# Editing a two-helix minibinder against a Bacillaceae virion protein

The target is a low copy number virion structural protein from Bacillaceae: MSFGANVVVGGEIDRVGRLGGGRLDYPFMPTKTVPYIKGKILEVLGTLGHFDIQFIPDFDIELVSVAVGASRYHSFDNWSLFIGDDHKNNYIFDEIYTKDLPEGAYLMAVKTVKAGTPITFRFDNKGGQSKYVWINFQCLRDNPNK

The starting binder has 63 residues: GDEEARERLRRLFREHHRQMREILEELEETGDEDEAERRLNRLAVRNFRELLQILREWRERNQ

In silico complex, binder last:
Amino acid sequence: MSFGANVVVGGEIDRVGRLGGGRLDYPFMPTKTVPYIKGKILEVLGTLGHFDIQFIPDFDIELVSVAVGASRYHSFDNWSLFIGDDHKNNYIFDEIYTKDLPEGAYLMAVKTVKAGTPITFRFDNKGGQSKYVWINFQCLRDNPNK
Amino acid sequence: GDEEARERLRRLFREHHRQMREILEELEETGDEDEAERRLNRLAVRNFRELLQILREWRERNQ
Repeated sequence: MSFGANVVVGGEIDRVGRLGGGRLDYPFMPTKTVPYIKGKILEVLGTLGHFDIQFIPDFDIELVSVAVGASRYHSFDNWSLFIGDDHKNNYIFDEIYTKDLPEGAYLMAVKTVKAGTPITFRFDNKGGQSKYVWINFQCLRDNPNK
Repeated sequence: GDEEARERLRRLFREHHRQMREILEELEETGDEDEAERRLNRLAVRNFRELLQILREWRERNQ
């Protein structure tokens, strides 16, 4: 089942909400004020398997949203996001299939991430097609001046 | 209230994804990753600022 443009708004998409996605009615209370955006284009090779992007912040952040996109999709391609080690309890979302959320943007409840903690986006190329994948980590940080 | 904010976010994300996909599809044709990254970053900054404004207004109504 596809959600069209497939927008995640604080757990409105049951699958993301049930799998650890944020909800807008949970404490959506950012304490940081300075936008910090990190984006990366990943060239996904025409082979099966996982292609990972890690973002390791040098300072504490609040992760507000993750926007993702791809230049082409196969129904069983999927993406995952986890913070910290690759352990099931660390997944924000786990294997969201592009057939269900083909052009998803992911809005999470404010998630505090300590400096040095890796945030991993994983794309699983089930179709074996080469493509470009983009991810944008949309964060807030403290004012760098004291 | 809440449904209005959710609808605003849905429209923002749909438009953001439409534009992002156009940029990535052009990247397939051109191979120019630097230009694509520049365009994607400008788009992301614009949309994140709007996202934060929508959430700020919604939080104020629910505080």

The binder's two helices lie across a face of the target made largely of strands. Target Ile37, Ile41, Tyr132 and Trp134 offer nonpolar surface, bordered by charged residues such as target Glu43, Arg72 and Glu103.

All structures here are computer models, and all effects on binding are predicted by scoring them, not measured. Each step edits the parent, the best design so far. Because edits come in groups, an outcome belongs to the whole group. Residues are the binder's unless marked as the target's.

## Around the turn between the helices

Step 1 puts alanine in place of Gly31, aspartate in place of Glu33 and lysine in place of Ala36. Gly31 grazes target Tyr132, Glu33 rests on that ring near target Glu43, and Ala36 brushes target Ile41. The result is a large predicted loss. No reliable bound arrangement emerges. The turn may need glycine's flexibility, or lysine may crowd a space that suits alanine.

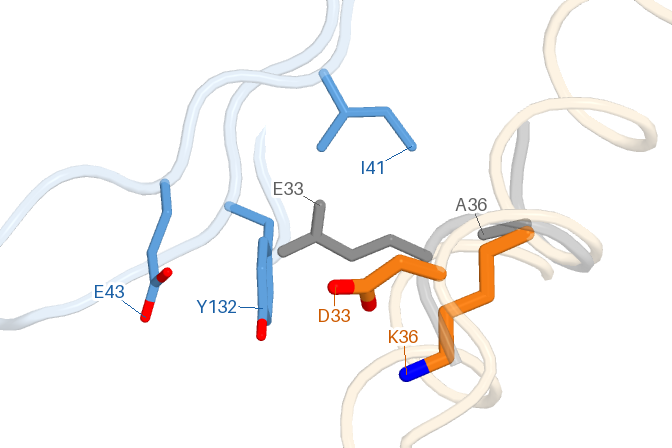
Aspartate in place of Glu33 and lysine in place of Ala36, overlaid on the parent's pose near target Ile41, Glu43 and Tyr132, with old side chains gray, new ones orange and target residues blue. Here and below, any dashes link polar atoms that lie close in one sampled model; some don't hold up in repeat predictions, and the text doesn't count them.

Step 2 tries isoleucine in place of Leu27, tyrosine in place of Ala44 and methionine in place of Leu52. Leu27 contacts target Ile41 and Tyr132, Ala44 meets target Trp134, and Leu52 meets target Leu140. This variant is predicted to bind far worse. Its placement is uncertain, but a tyrosine ring may be too large where only a methyl group sat.

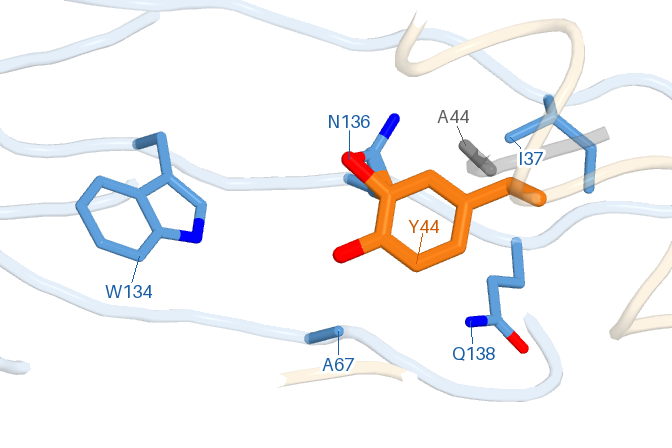
Tyrosine in place of Ala44, near target Ile37, Trp134 and Asn136.

Step 3 introduces histidine in place of Arg21, lysine in place of Leu27 and threonine in place of Glu33. Arg21 forms a salt bridge with target Glu103, while the other two lean on target Tyr132. The set is predicted to be strongly deleterious. There is no dependable pose, though burying lysine's charge in a nonpolar contact is a plausible cost.

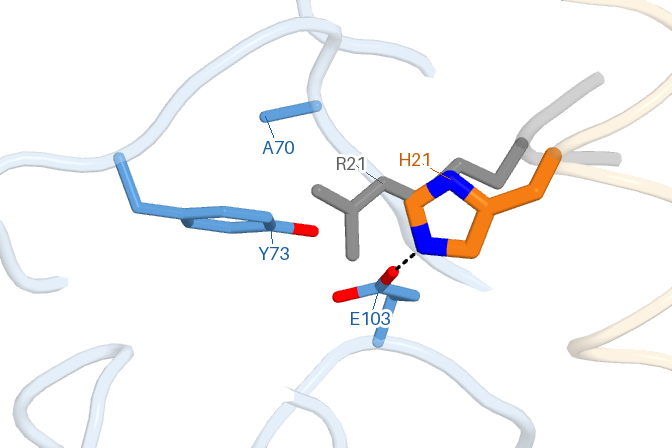
Histidine in place of Arg21, near target Ala70, Tyr73 and Glu103.

## Across the strands

Step 4 puts isoleucine in place of both Arg6 and Leu24, and glutamine in place of Arg59. The arginines only skim the target, whereas Leu24 sits against target Gly69, Ala70, Ser71 and Trp134. The variant is inferior by the score. Ile6 has no lasting contact, Gln59 meets target Phe28, and Ile24 keeps only target Ser71 and Trp134. Isoleucine branches closer to the backbone than leucine and may fill this spot less well.

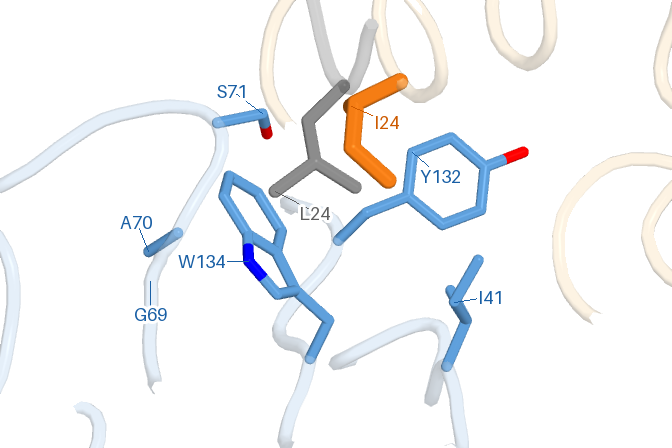
Isoleucine in place of Leu24, near target Gly69, Ala70, Ser71 and Trp134.

Step 5 brings lysine in place of Arg10, histidine in place of Phe48 and tyrosine in place of Leu55. Arg10 grazes target Val7, and Leu55 touches target Phe28 and Leu107. Phe48 nestles among target Pro35, Ile37, Val64, Gln138 and Cys139. Predicted binding falls sharply. The binder cannot be placed with confidence, perhaps because the smaller, polar histidine is a poor substitute in a largely nonpolar pocket.

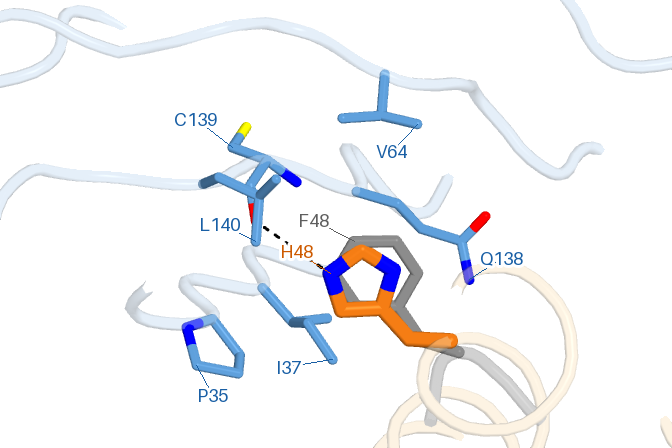
Histidine in place of Phe48, among target Pro35, Ile37, Val64 and Gln138.

Step 6 tests asparagine in place of Glu28, isoleucine in place of Glu37 and leucine in place of Arg59. Glu28 hydrogen-bonds to target Ser71 and pairs with target Arg72, while the others make glancing contacts. The variant is far inferior by the score. No trustworthy pose results, but the shorter, uncharged asparagine would be expected to forfeit the salt bridge.

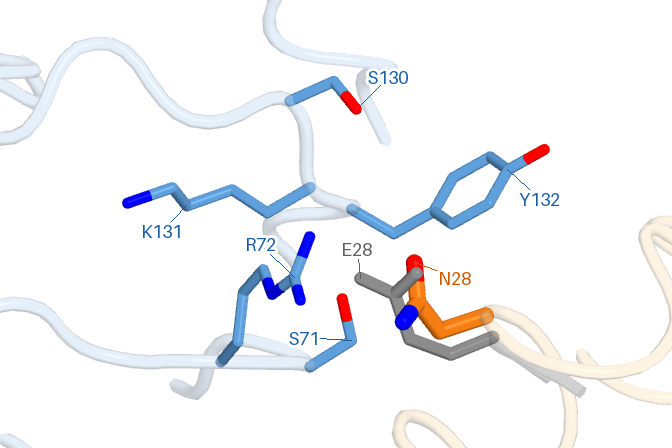
Asparagine in place of Glu28, near target Ser71, Arg72 and Tyr132.

## Charges at the rim

Step 7 puts glutamine in place of Glu25 and lysine in place of Glu33. Glu25 brushes target Ser71, and Glu33 lies on target Tyr132, close to the likewise negative target Glu43. The pair is predicted to be beneficial, and this variant becomes the parent. Gln25 makes no stable contact, Lys33 and Glu37 rest on target Ile41, and Arg10 pairs with target Asp14. Relief of charge repulsion is a likely contributor. Threonine also removed that charge in step 3, where the accompanying edits may have masked any benefit.

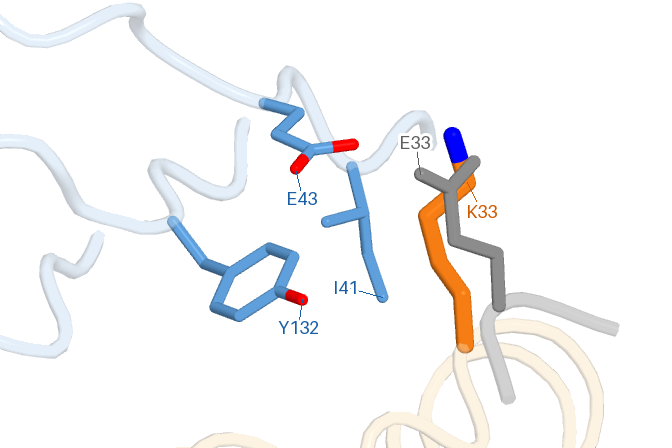
Lysine in place of Glu33, near target Ile41, Glu43 and Tyr132.

Step 8 tries methionine in place of both Arg6 and Arg21, and glutamate in place of Asn47. In this parent, Arg6 pairs with target Asp14, Arg21 touches target Tyr73 and hydrogen-bonds to the backbone of target Ala70, and Asn47 has no regular partner. The outcome is a predicted gain, so all three edits carry forward. Met6 meets target Leu19, Met21 stays on target Tyr73, and Glu47 hydrogen-bonds to target Gln138. The new bond and nonpolar packing may outweigh the arginines' lost polar contacts.

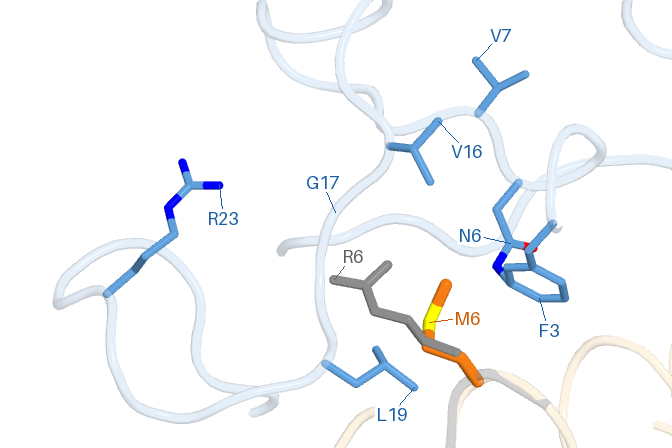
Methionine in place of Arg6, near target Val7, Val16 and Leu19.

## Beside target Trp134

Step 9 introduces methionine in place of Ala5, asparagine in place of His16 and methionine in place of Asn41. Ala5 has no lasting contact, His16 grazes target Ala67, and Asn41 skims target Gly39, Trp134 and Asn136. The variant is predicted to bind better and becomes the parent. Met5 and Asn16 do not engage the target, but Met41 lies against target Ile37 and Trp134, where a flexible nonpolar chain plausibly fits better than an amide. His17 also gains hydrogen bonds to target Tyr73 and the backbone of target Pro102.

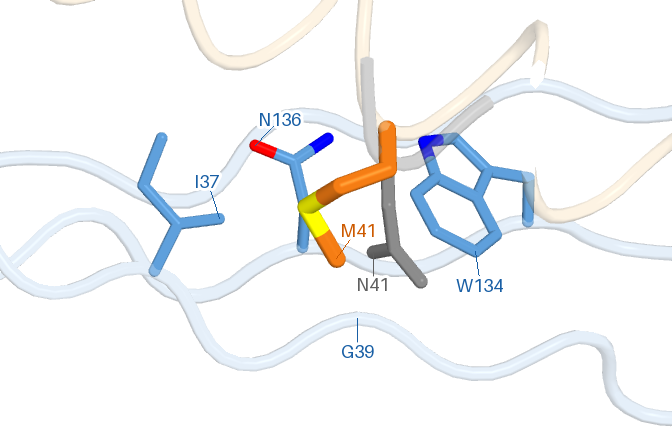
Methionine in place of Asn41, near target Ile37, Gly39, Trp134 and Asn136.

Step 10 puts phenylalanine in place of Leu40 and histidine in place of Arg56. Leu40 contacts target Ile41 and Trp134, and Arg56 brushes target Phe28. A large predicted loss follows. His56 has no consistent partner. Phe40 keeps leucine's neighbors, yet His17 and Met21 lose their packing against target Tyr73, and Leu24 leaves target Gly69. The bulkier ring may be nudging the first helix out of position.

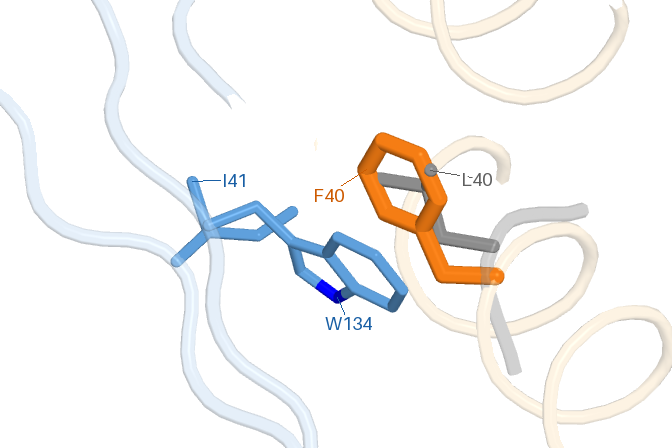
Phenylalanine in place of Leu40, beside target Ile41 and Trp134.

## The tail and the first helix

Step 11 tests glutamine in place of Met21, phenylalanine in place of Arg59 and tyrosine in place of Gln63. Met21 rests on target Tyr73, Arg59 touches target Met29 and hydrogen-bonds to the backbone of target Phe28, and Gln63 is unengaged. The edits are predicted to be deleterious. Gln21 makes only faint contacts, Phe59 meets target Phe28 without the hydrogen bond, and Tyr63 finds no partner. Looser packing and the missing bond could both contribute.

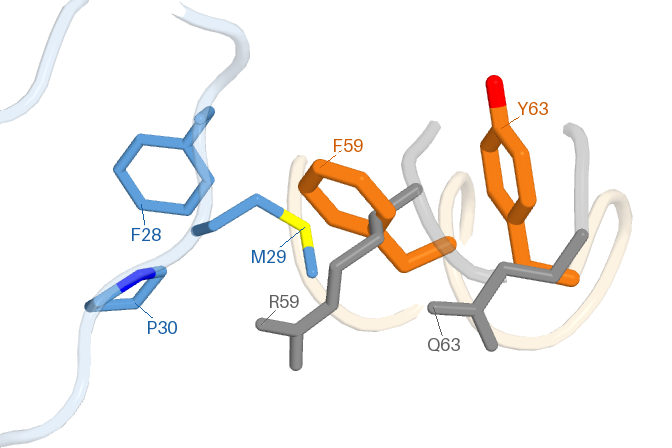
Phenylalanine in place of Arg59 and tyrosine in place of Gln63, with target Phe28, Met29 and Pro30.

Step 12 brings histidine in place of Arg14, which has no persistent target contact, and glutamate in place of Leu27, which lies against target Ile41 and Tyr132. The variant is predicted to bind much worse. Its pose is unresolved. As in step 3, a charge at position 27 probably suits this nonpolar patch poorly.

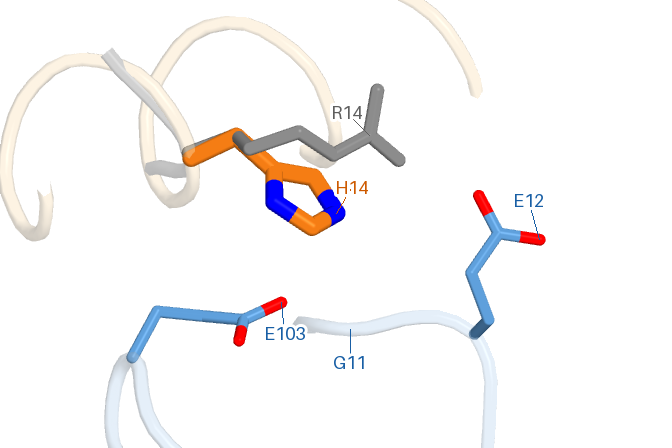
Histidine in place of Arg14, overlaid on the parent's pose near target Gly11, Glu12 and Glu103.

## The nonpolar face of both helices

Step 13 puts valine in place of Leu27, methionine in place of Leu40 and isoleucine in place of Met41. Together the old residues cover target Ile37, Ile41, Tyr132 and Trp134. By the score, the variant is far inferior. No convincing complex is modelled even though all three remain nonpolar, which suggests that shape matters too. Valine and isoleucine also tend to favor helices less than the residues they replace.

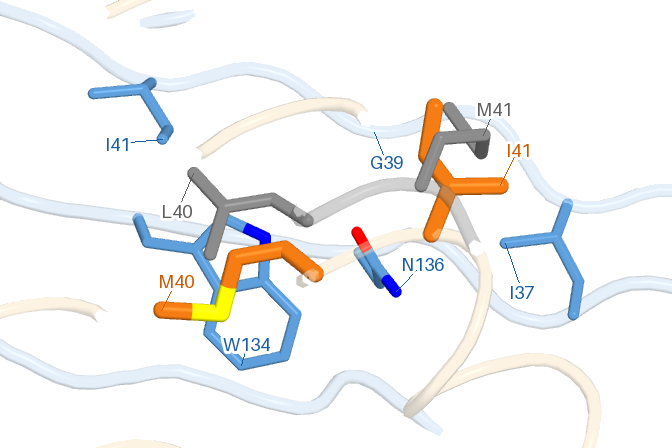
Methionine in place of Leu40 and isoleucine in place of Met41, near target Ile37, Ile41 and Trp134.

Step 14 tries glutamine in place of Arg10, which grazes target Gly11, and tryptophan in place of Leu40, the neighbor of target Ile41 and Trp134. The predicted loss is large. The new contacts cannot be read reliably, but excess bulk at position 40 would agree with step 10.

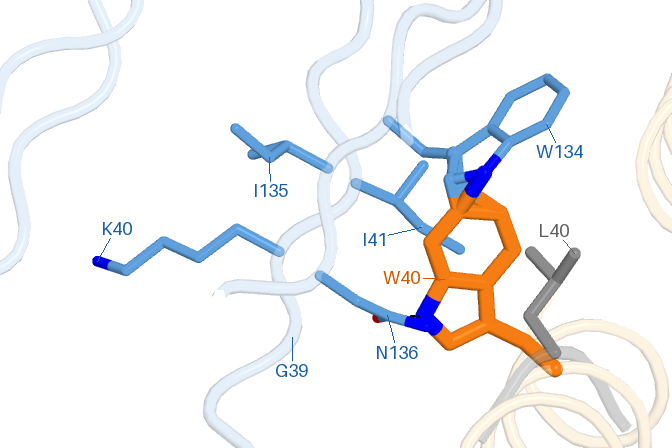
Tryptophan in place of Leu40, near target Gly39, Ile41 and Trp134.

Step 15 introduces proline in place of Arg14, glutamine in place of Met21 and isoleucine in place of Leu24. Arg14 is unengaged, Met21 touches target Tyr73, and Leu24 spans target Gly69 to Ser71 and Trp134. The combination is predicted to be highly deleterious. The binder finds no clear seat. Proline probably disrupts the first helix, and the other two edits have each appeared in a predicted loss already.

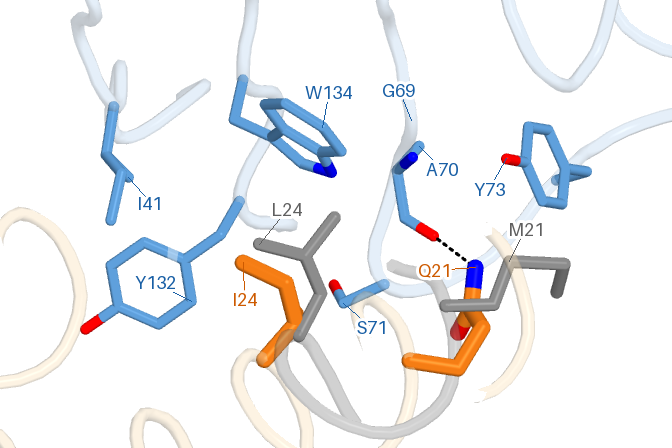
Isoleucine in place of Leu24 and glutamine in place of Met21, near target Ser71, Tyr73 and Trp134.

Step 16 puts lysine in place of Glu37, leucine in place of Phe48 and phenylalanine in place of Leu55. Glu37 skims target Gly39, Ile41 and Trp134, Phe48 fills its pocket, now including target Leu140, and Leu55 meets target Phe28. Binding is predicted to be far worse. Lys37 stays in light contact, Leu48 reaches only target Ile37 and Gln138, and Phe55 merely brushes the surface. Leu52 and Arg59 also lose their holds on target Phe28. An underfilled pocket and a disturbed loop contact are both plausible causes.

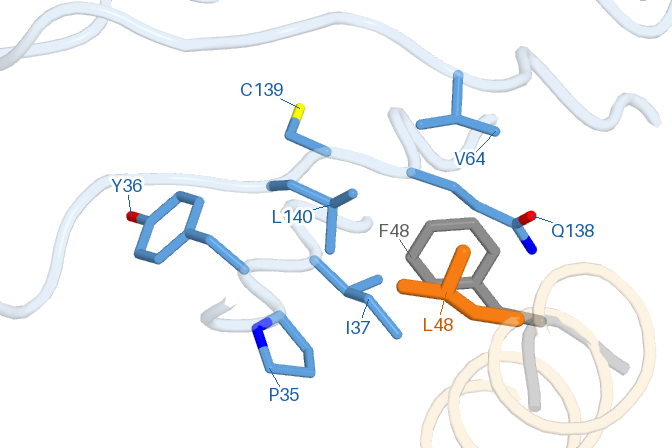
Leucine in place of Phe48, among target Pro35, Ile37, Val64, Gln138 and Leu140.

## The whole interface

The best design comes from step 9 and carries the edits of steps 7, 8 and 9. It is predicted to bind far better than the start, with a confidently modelled interface.

Its sequence is: GDEEMMERLRRLFRENHRQMMEILQELEETGDKDEAERRLMRLAVREFRELLQILREWRERNQ

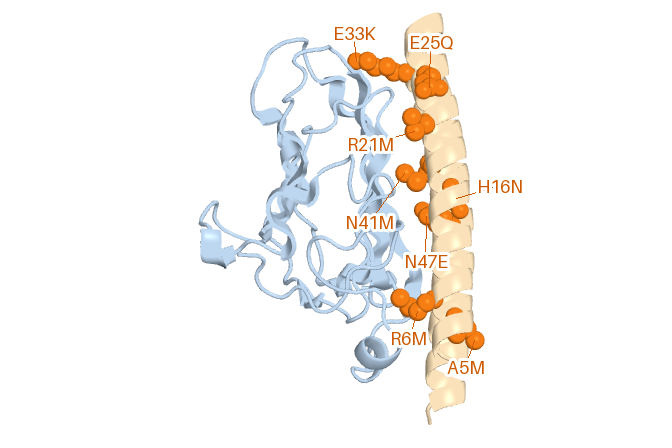
The final complex, with the target pale blue, the binder pale orange and side chains that differ from the start as orange spheres.

The predictions favor a closely fitted nonpolar center: leucines at binder positions 24, 27 and 40 and methionine at 41, covering target Ile37, Ile41, Tyr132 and Trp134, with phenylalanine at 48 in the adjacent pocket. Farther out, Met21 rests on target Tyr73 and Leu55 on target Phe28.

At the rim, they favor complementary polar groups. Glu28 pairs with target Arg72, and Lys33 pairs with target Glu43 in the final model. Hydrogen bonds link His17 to target Tyr73, Glu47 to target Tyr106 and Gln138, and Arg59 to the backbone of target Phe28.

Although no edit is tested alone, the predictions argue against charge at binder position 27, large rings at 40 or 44, smaller side chains at 48, branching near the backbone at 24 or 27, and proline within a helix.